The target is the archaeal large ribosomal subunit protein eL30.

Target sequence: MDLNREIRQAVTTGKVILGPEKSLKSLKLGHAKSVILALNCSEAVRADIEHYAKLAGIPIHFYQGDSAELGLACGKPFLVSVMTVLDPGSSNILNIGGT

Starting nanobody (VHH), numbered sequentially along the chain: QVQLVESGGGLVQPGGSLRLSCAASGFTSEEWLKLVMGWFRQAPGQGLEAVAAIIVGSGRTYYADSVKGRFTISRDNSKNTLYLQMNSLRAEDTAVYYCAAGPAETVDASDDDEYWGQGTLVTVSS

Predicted structure:
């Protein structure tokens, strides 16, 4: 799987939340299907995301780059430390770690 | 009112060079230093592709694999201007190039926090 391609597809054809506060809200509301974290996501944000993702029973994946690199993968000119997928669209983003 | 204006596009032969500029207005010096800025491109019939980005305050840079070693992003903090030096140009670099800006240090970001220029056409043709 080319993760950058699938991230771009999810952003353009699906529904994603970019940013930690909005992502936490979507996890609490039960709308999220998966979460992707940048490697430099702050410890406090990561702990909160892990807590609510566990409660919601959804997977967390780590993007192998920092928040600037994840932002570029999303096609955005800003830092993205947390990306939450609500609808994968035409992407295979929900199949991270699968065969 | 924030505006991003690109310039420097044009027709160039393969192997040639161009330098793109993006003049930013509407930011204070403090606001400018808190930006991520970048270059994105769109070839005819293609989706938007990230080319390069820079954290304006620190000067840290990022490049797409397709341009690494050929393109250099930089900025001039005294002029609030972003640059893209494009060397060893190839036909596949032909696209409209867009300058873009967004916040470097934010808890959340949205489409309302990003700014885009109008684009400048780069054509690489023999």
């Amino acid at each position: 799987m080319d993760l950058n391609r699938e991230i771009r597809q999810a952003v353009t054809t699906g529904k994603v939340i970019l940013g930690p506060e909005k992502s936490l809200k979507s996890l609490k509301l039960g709308h999220a299907k998966s979460v992707i974290l940048a490697l430099n996501c702050s410890e406090a944000v990561r702990a909160d995301i892990e807590h609510y993702a566990k409660l919601a029973g959804i997977p967390i994946h780590f993007y192998q780059g920092d928040s600037a690199e994840l932002g570029l993968a999303c096609g955005k000119p800003f830092l993205v430390s947390v990306m939450t997928v609500l609808d994968p669209g035409s992407s295979n983003i929900l199949n991270i770690g699968g065969t | 009112q924030v505006q991003l204006v690109e310039s420097g596009g044009g027709l160039v032969q393969p192997g040639g060079s161009l330098r793109l500029s993006c003049a930013a207005s509407g930011f204070t010096s403090e606001e400018w230093l808190k930006l991520v800025m970048g270059w994105f491109r769109q070839a005819p019939g293609q989706g938007l592709e990230a080319v390069a980005a820079i954290i304006v305050g620190s000067g840290r840079t990022y490049y797409a694999d397709s341009v690494k070693g050929r393109f250099t992003i930089s900025r001039d903090n005294s002029k609030n201007t972003l640059y893209l030096q494009m060397n060893s140009l190839r036909a596949e670099d032909t696209a409209v190039y867009y300058c873009a800006a967004g916040p470097a240090e934010t808890v959340d970001a949205s489409d309302d926090d990003e700014y885009w220029g109008q684009g400048t056409l780069v054509t690489v043709s023999s």

Every structure and every effect on binding described here is predicted by computation, not measured.

The first candidate carries Y62W in the binder's CDR2, and the modelled interface deteriorates sharply. Y62 hydrogen-bonds to target D66 and lies against target D66, A68 and E69. With tryptophan, the binder has no reliable placement on the target. The larger ring may fit poorly here, and it lacks the tyrosine hydroxyl.

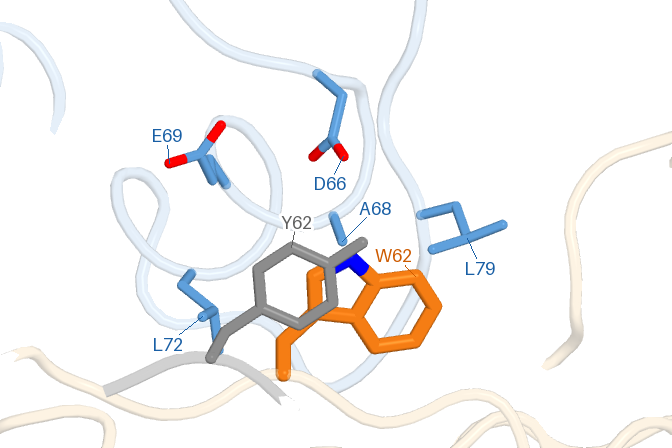
Y62W beside target D66, A68 and E69, with the old side chain in gray, the new one in orange and target residues in blue. Each close-up shows one of several predicted models, with close polar atoms joined by dashes; some don't hold up in repeat predictions, and the text doesn't count them.

With D108R in CDR3, the modelled interface deteriorates. D108 sits against target G19, E21 and K22 and hydrogen-bonds to the backbone of the last two, whereas arginine finds no lasting contact. Aspartate suits the exposed backbone NH groups at the start of a helix, which probably outweighs the nearby negative charge of target E21.

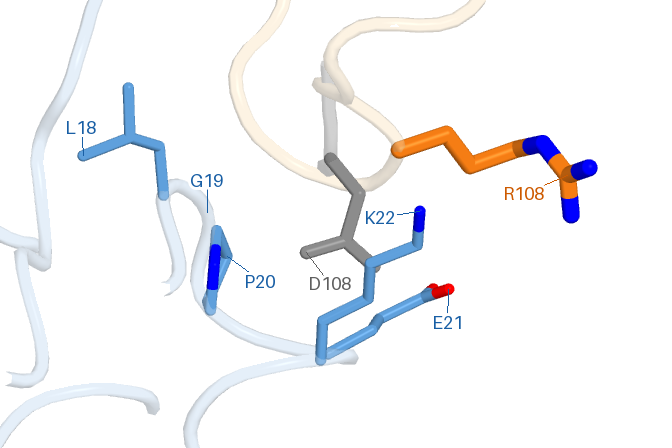
D108R beside target G19, E21 and K22.

The next candidate pairs CDR2 and CDR3 substitutions, A53Y/A104P, and the modelled interface deteriorates. A53 touches only target L72, while tyrosine reaches target A68, G71, L72, K76 and P77 and hydrogen-bonds to the target backbone. Proline loses the faint contact of A104 with target L79. The added contacts do not explain the result, and either the bulky ring or the stiffened loop could be responsible.

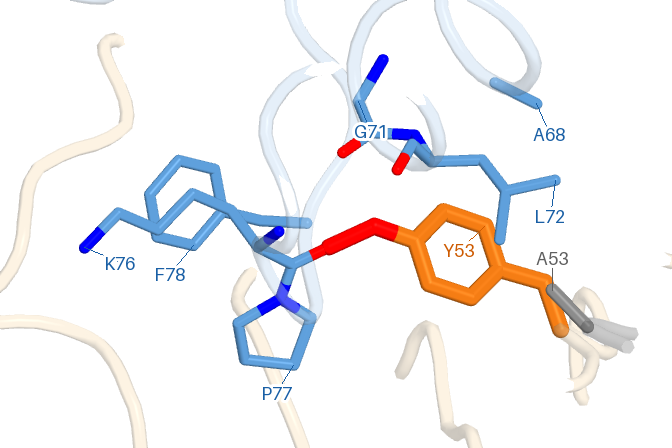
A53Y among target A68, G71, L72, K76 and P77.

D108G makes the modelled interface deteriorate. Glycine only grazes target P20, and the hydrogen bonds to the backbone of target E21 and K22 disappear. As with arginine, removing the negative charge does not appear to repay the loss of those bonds.

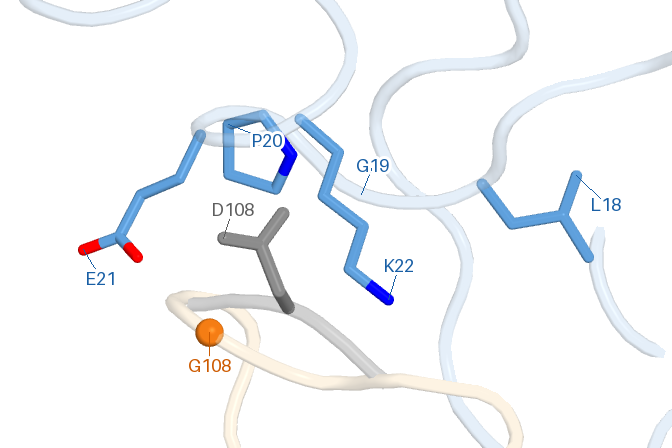
D108G beside target P20, E21 and K22.

Under Y62N/A100F, the modelled interface deteriorates severely. Binder Y62 normally covers target D66, A68 and E69, and A100 in CDR3 rests on target P77, but the variant cannot be placed with confidence. Asparagine may be too short or phenylalanine too large, and the pair does not tell these apart.

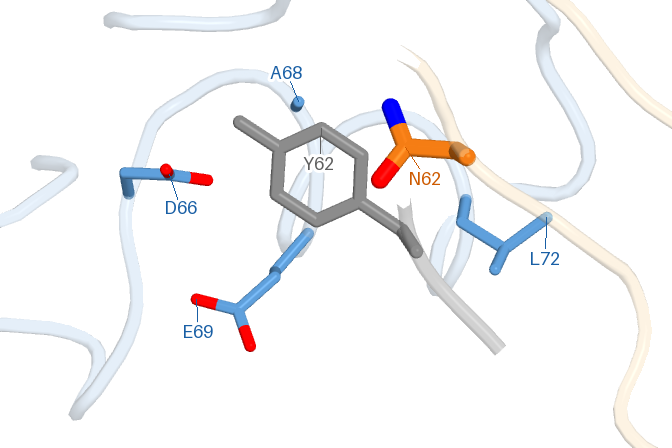
Y62N beside target D66, A68, E69 and L72.

G102Q/S110V changes two CDR3 residues, and the modelled interface deteriorates greatly. G102 makes a backbone-to-backbone hydrogen bond with target P77, while S110 just brushes target F78. No dependable binding geometry remains. A side chain at binder position 102 may obstruct the close backbone approach, although the valine could also contribute.

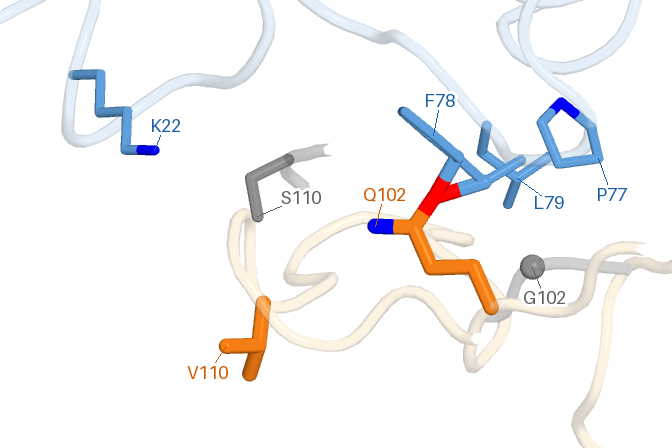
G102Q/S110V near target K22, P77, F78 and L79.

For Y62F/D108F, the modelled interface deteriorates sharply. Phenylalanine can reproduce neither the hydrogen bond from Y62 to target D66 nor those from D108 to the backbone of target E21 and K22. Losing both polar anchors at once plausibly explains why the binder's position becomes uncertain.

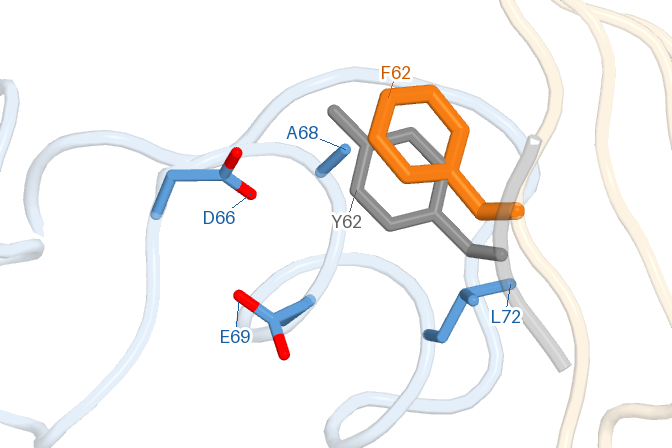
Y62F beside target D66, A68, E69 and L72.

The candidate with E105M/E114F in CDR3 shows a large deterioration of the modelled interface. E105 has only a marginal contact with target L79, but E114 forms a salt bridge with target K76 and leans on target P77 and F78. The variant yields no trustworthy complex, so its contacts cannot show which substitution is responsible.

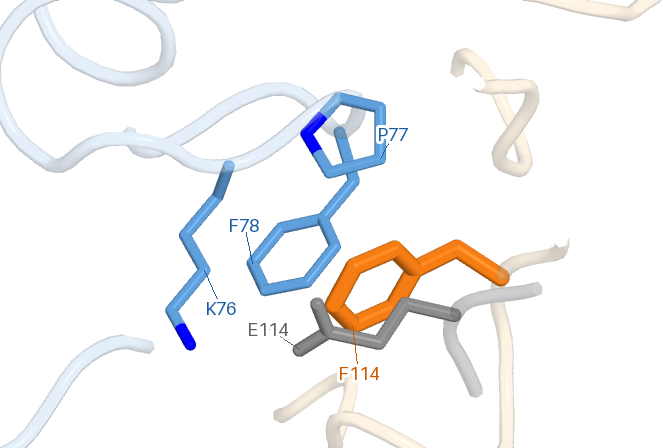
E114F beside target K76, P77 and F78.

With Y62R/D108E, the modelled interface deteriorates steeply. Arginine might seem suited to target D66 and E69, and glutamate keeps the charge of D108, yet no reliable placement emerges. Shape may matter more than charge: arginine lacks the tyrosine ring, and glutamate's extra carbon could misalign the bonds to the backbone of target E21 and K22.

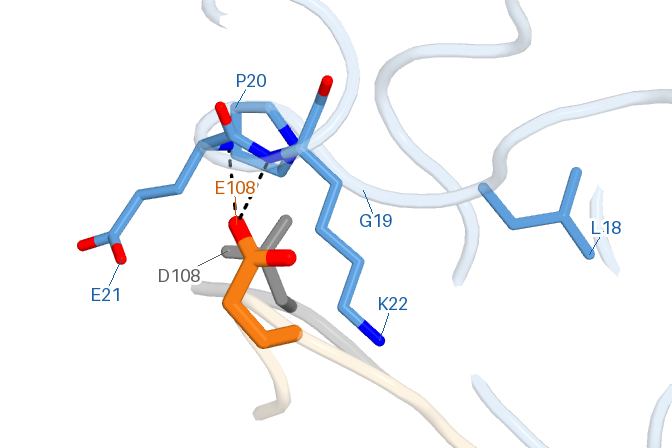
D108E beside target G19, E21 and K22.

G102A/E114R follows, and the modelled interface deteriorates severely. Alanine adds a methyl group where the binder backbone bonds to target P77, and arginine puts a positive charge in place of the salt-bridge partner of target K76. Either could be disruptive, but the resulting complex is too uncertain to decide.

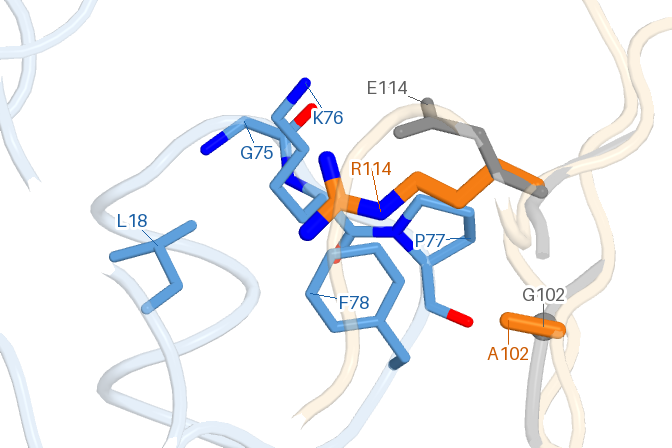
G102A/E114R near target K76, P77 and F78, with the variant laid onto the earlier design's pose.

Combining I55A in CDR2 with V107Y in CDR3 makes the modelled interface deteriorate greatly. I55 only skims target A68 and L79, and V107 lies against target E21. The variant has no convincing placement, and these modest original contacts do not explain so large an effect.

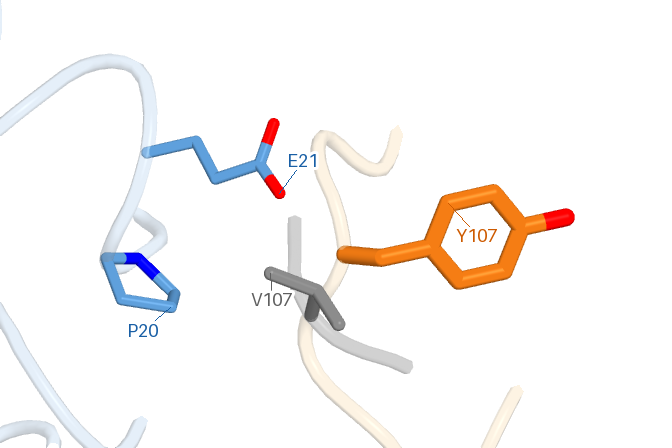
V107Y beside target P20 and E21.

P103E/V107E leaves the modelled interface about the same. The contact of binder position 103 with target F78 fades to a light touch, and position 107 shifts from target E21 to P20. These CDR3 sites appear to tolerate glutamate, at least together. The starting sequence remains the best design so far.

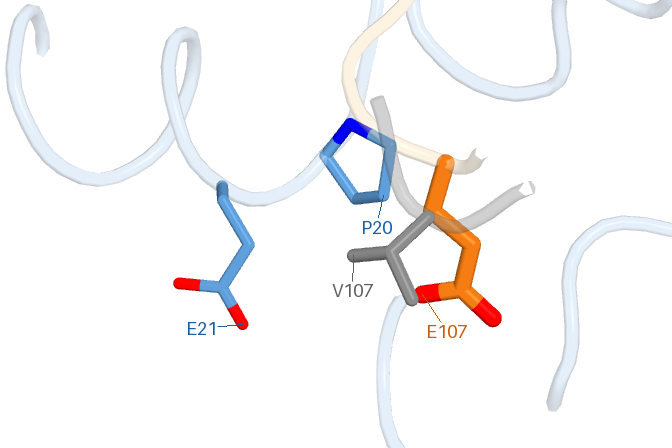
V107E beside target P20 and E21.

For A53F/D108M, the modelled interface deteriorates sharply, and the binder no longer has a well-defined position. Phenylalanine puts a large ring where the small A53 meets target L72, and methionine cannot replace the hydrogen bonds from D108 to the backbone of target E21 and K22. Both changes resemble earlier setbacks, so either or both may contribute.

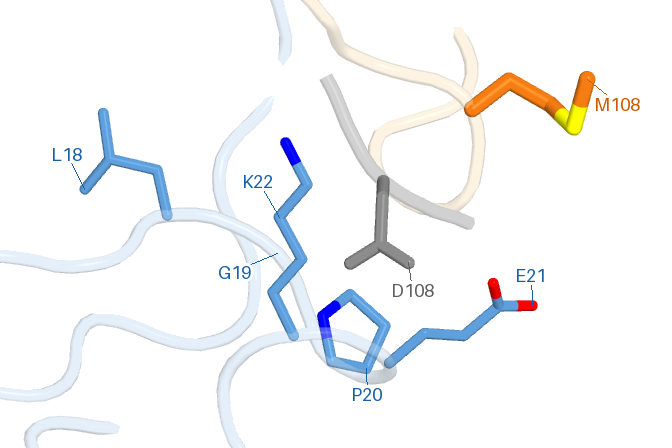
D108M beside target G19, E21 and K22.

With T106P in CDR3, the modelled interface improves. Threonine has no persistent target contact, whereas proline settles against target L79. Its ring offers a nonpolar surface to the leucine and may also hold the loop in a suitable shape. T106P is carried forward in the best design so far.

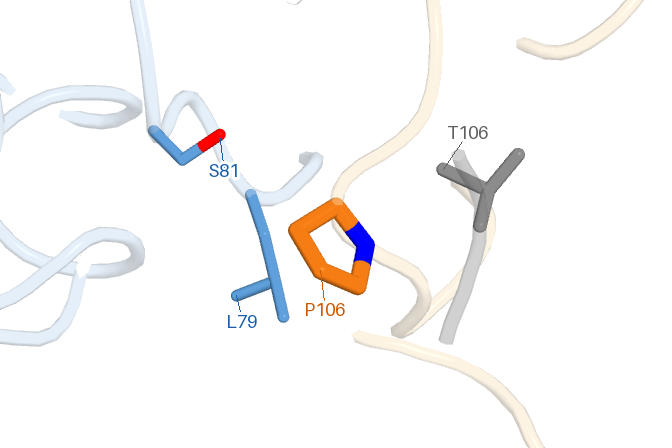
T106P beside target L79 and S81, with the old binder laid onto the new pose.

Adding I55M/E114I leaves the modelled interface essentially unchanged. Methionine lies more fully against target L79, while isoleucine at binder position 114 keeps the contacts with target P77 and F78 but gives up the salt bridge to target K76. Elsewhere, binder D111 pairs with that lysine and binder R60 with target E69. Against these gains, binder A53 loses target L72, P106 loses target L79, and A109 loses a backbone hydrogen bond with target L18. The changes may roughly cancel, and neither substitution is kept.

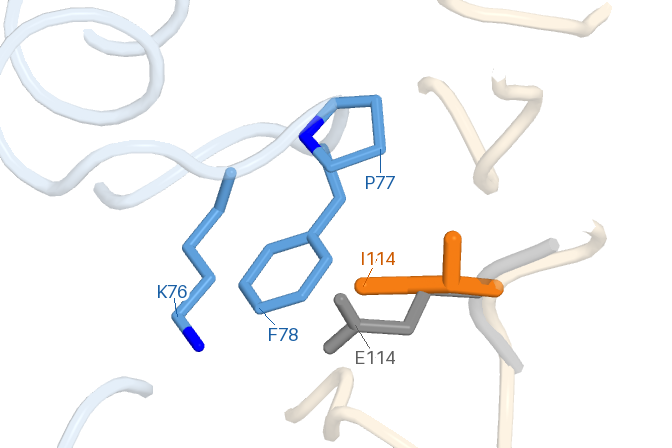
E114I beside target K76, P77 and F78.

The candidate V36M/D108W improves the modelled interface. In CDR1, V36 touches target P77, F78 and L79; methionine trades the last of these for target A68 and L72, spanning nonpolar residues of both helix and loop. Tryptophan rests on target P20 and E21 without the aspartate's hydrogen bonds. Binder P103 also loses its contact with target F78, and binder A109 its backbone bond with target L18. The longer reach of methionine is a plausible source of the gain, but it is not tested alone. Both substitutions enter the best design so far.

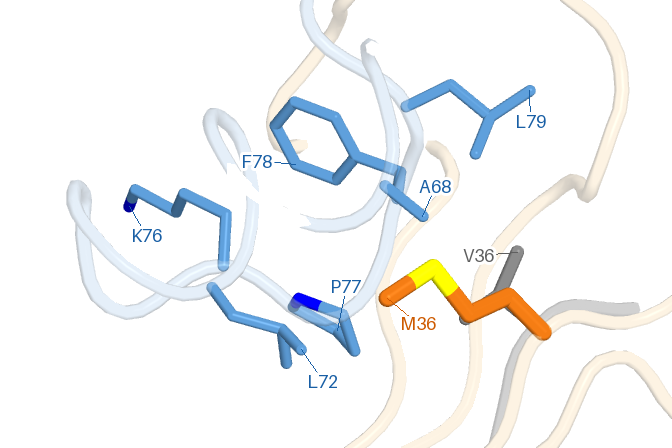
V36M among target A68, L72, P77, F78 and L79.

Under E30S/V107T, the modelled interface improves. Neither glutamate nor serine at CDR1 position 30 holds a contact with the target, and threonine at binder position 107 only grazes target P20, as valine does by this stage. The contacts do not account for the gain. The pair is carried forward.

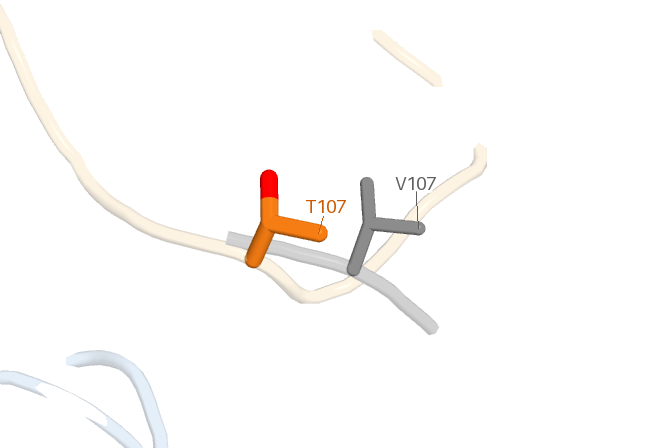
V107T, with no target residue close enough to be drawn.

W108D/A109V comes next, and the modelled interface improves. In the best design so far, W108 merely brushes target L18. The restored aspartate sits against target G19, P20, E21 and K22 and regains the hydrogen bonds to the backbone of the last two. Valine contacts target F78 as alanine does, with more nonpolar surface to offer. The recovered bonds probably help, though the two effects are not separated. Both substitutions are kept.

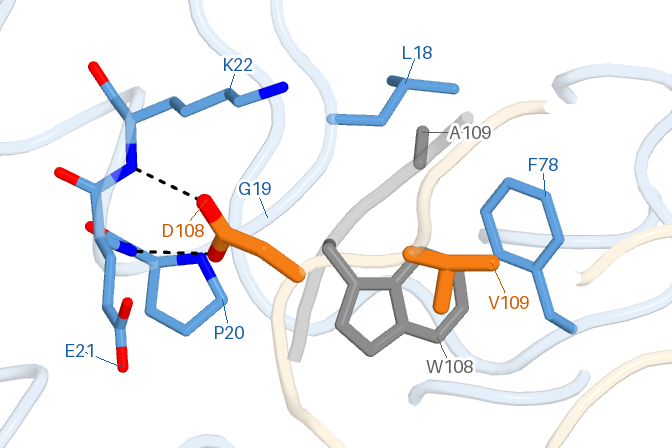
W108D/A109V near target G19, P20, E21, K22 and F78.

With M36W/G102M, the modelled interface deteriorates severely. M36 fits among target A68, L72, P77 and F78, and G102 bonds to the backbone of target P77. Enlarging both binder residues may overcrowd this patch, and no credible arrangement of the complex remains. Neither substitution is retained.

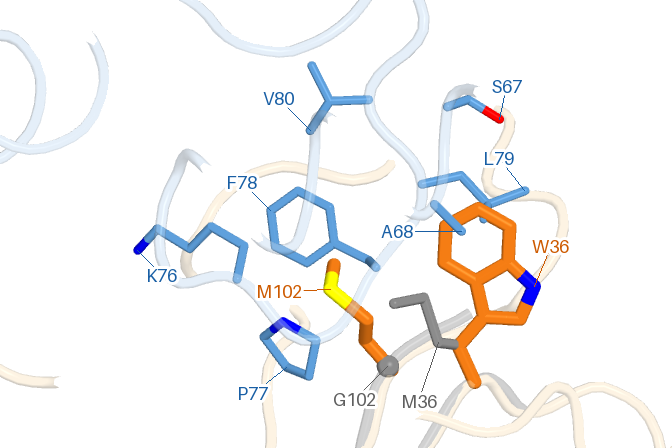
M36W/G102M near target A68, P77, F78 and L79, with the variant laid onto the earlier design's pose.

The best design overall carries E30S/V36M/T106P/V107T/A109V, with aspartate back at position 108. Its modelled interface is greatly improved over the start and is predicted with confidence.

Final sequence: QVQLVESGGGLVQPGGSLRLSCAASGFTSSEWLKLMMGWFRQAPGQGLEAVAAIIVGSGRTYYADSVKGRFTISRDNSKNTLYLQMNSLRAEDTAVYYCAAGPAEPTDVSDDDEYWGQGTLVTVSS

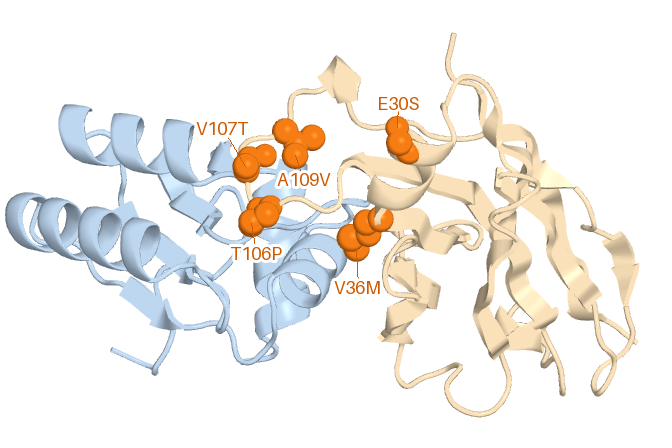
The whole final complex, with the target in pale blue, the binder in pale orange and the side chains that differ from the start as orange spheres.

The predictions favor a binder that covers target L72, P77, F78 and L79 with well-fitted nonpolar side chains. Binder M36 spans helix and loop, P106 meets target L79, and V109 meets target F78. Around them, binder A50 and A53 rest on target L72, binder A100 and W116 on target P77, and binder F40 on both. Of the retained substitutions, only T106P shows its benefit in isolation.

They also favor precise polar anchors: tyrosine at binder position 62 for target D66, which binder R60 also engages in the final model; aspartate at 108 for the backbone of target E21 and K22; and glycine at 102 for the backbone of target P77. Glutamate at binder position 114 suits target K76, although isoleucine is tolerated in a candidate where binder D111 supplies the salt bridge.

The changes to avoid, as modelled, are replacing binder Y62, giving G102 a side chain, and putting aromatic rings at positions 36, 53 or 100, though the evidence for all but Y62 comes from paired substitutions. A nearby like charge is not reason enough to remove binder D108, and more contacts alone do not guarantee a better predicted interface.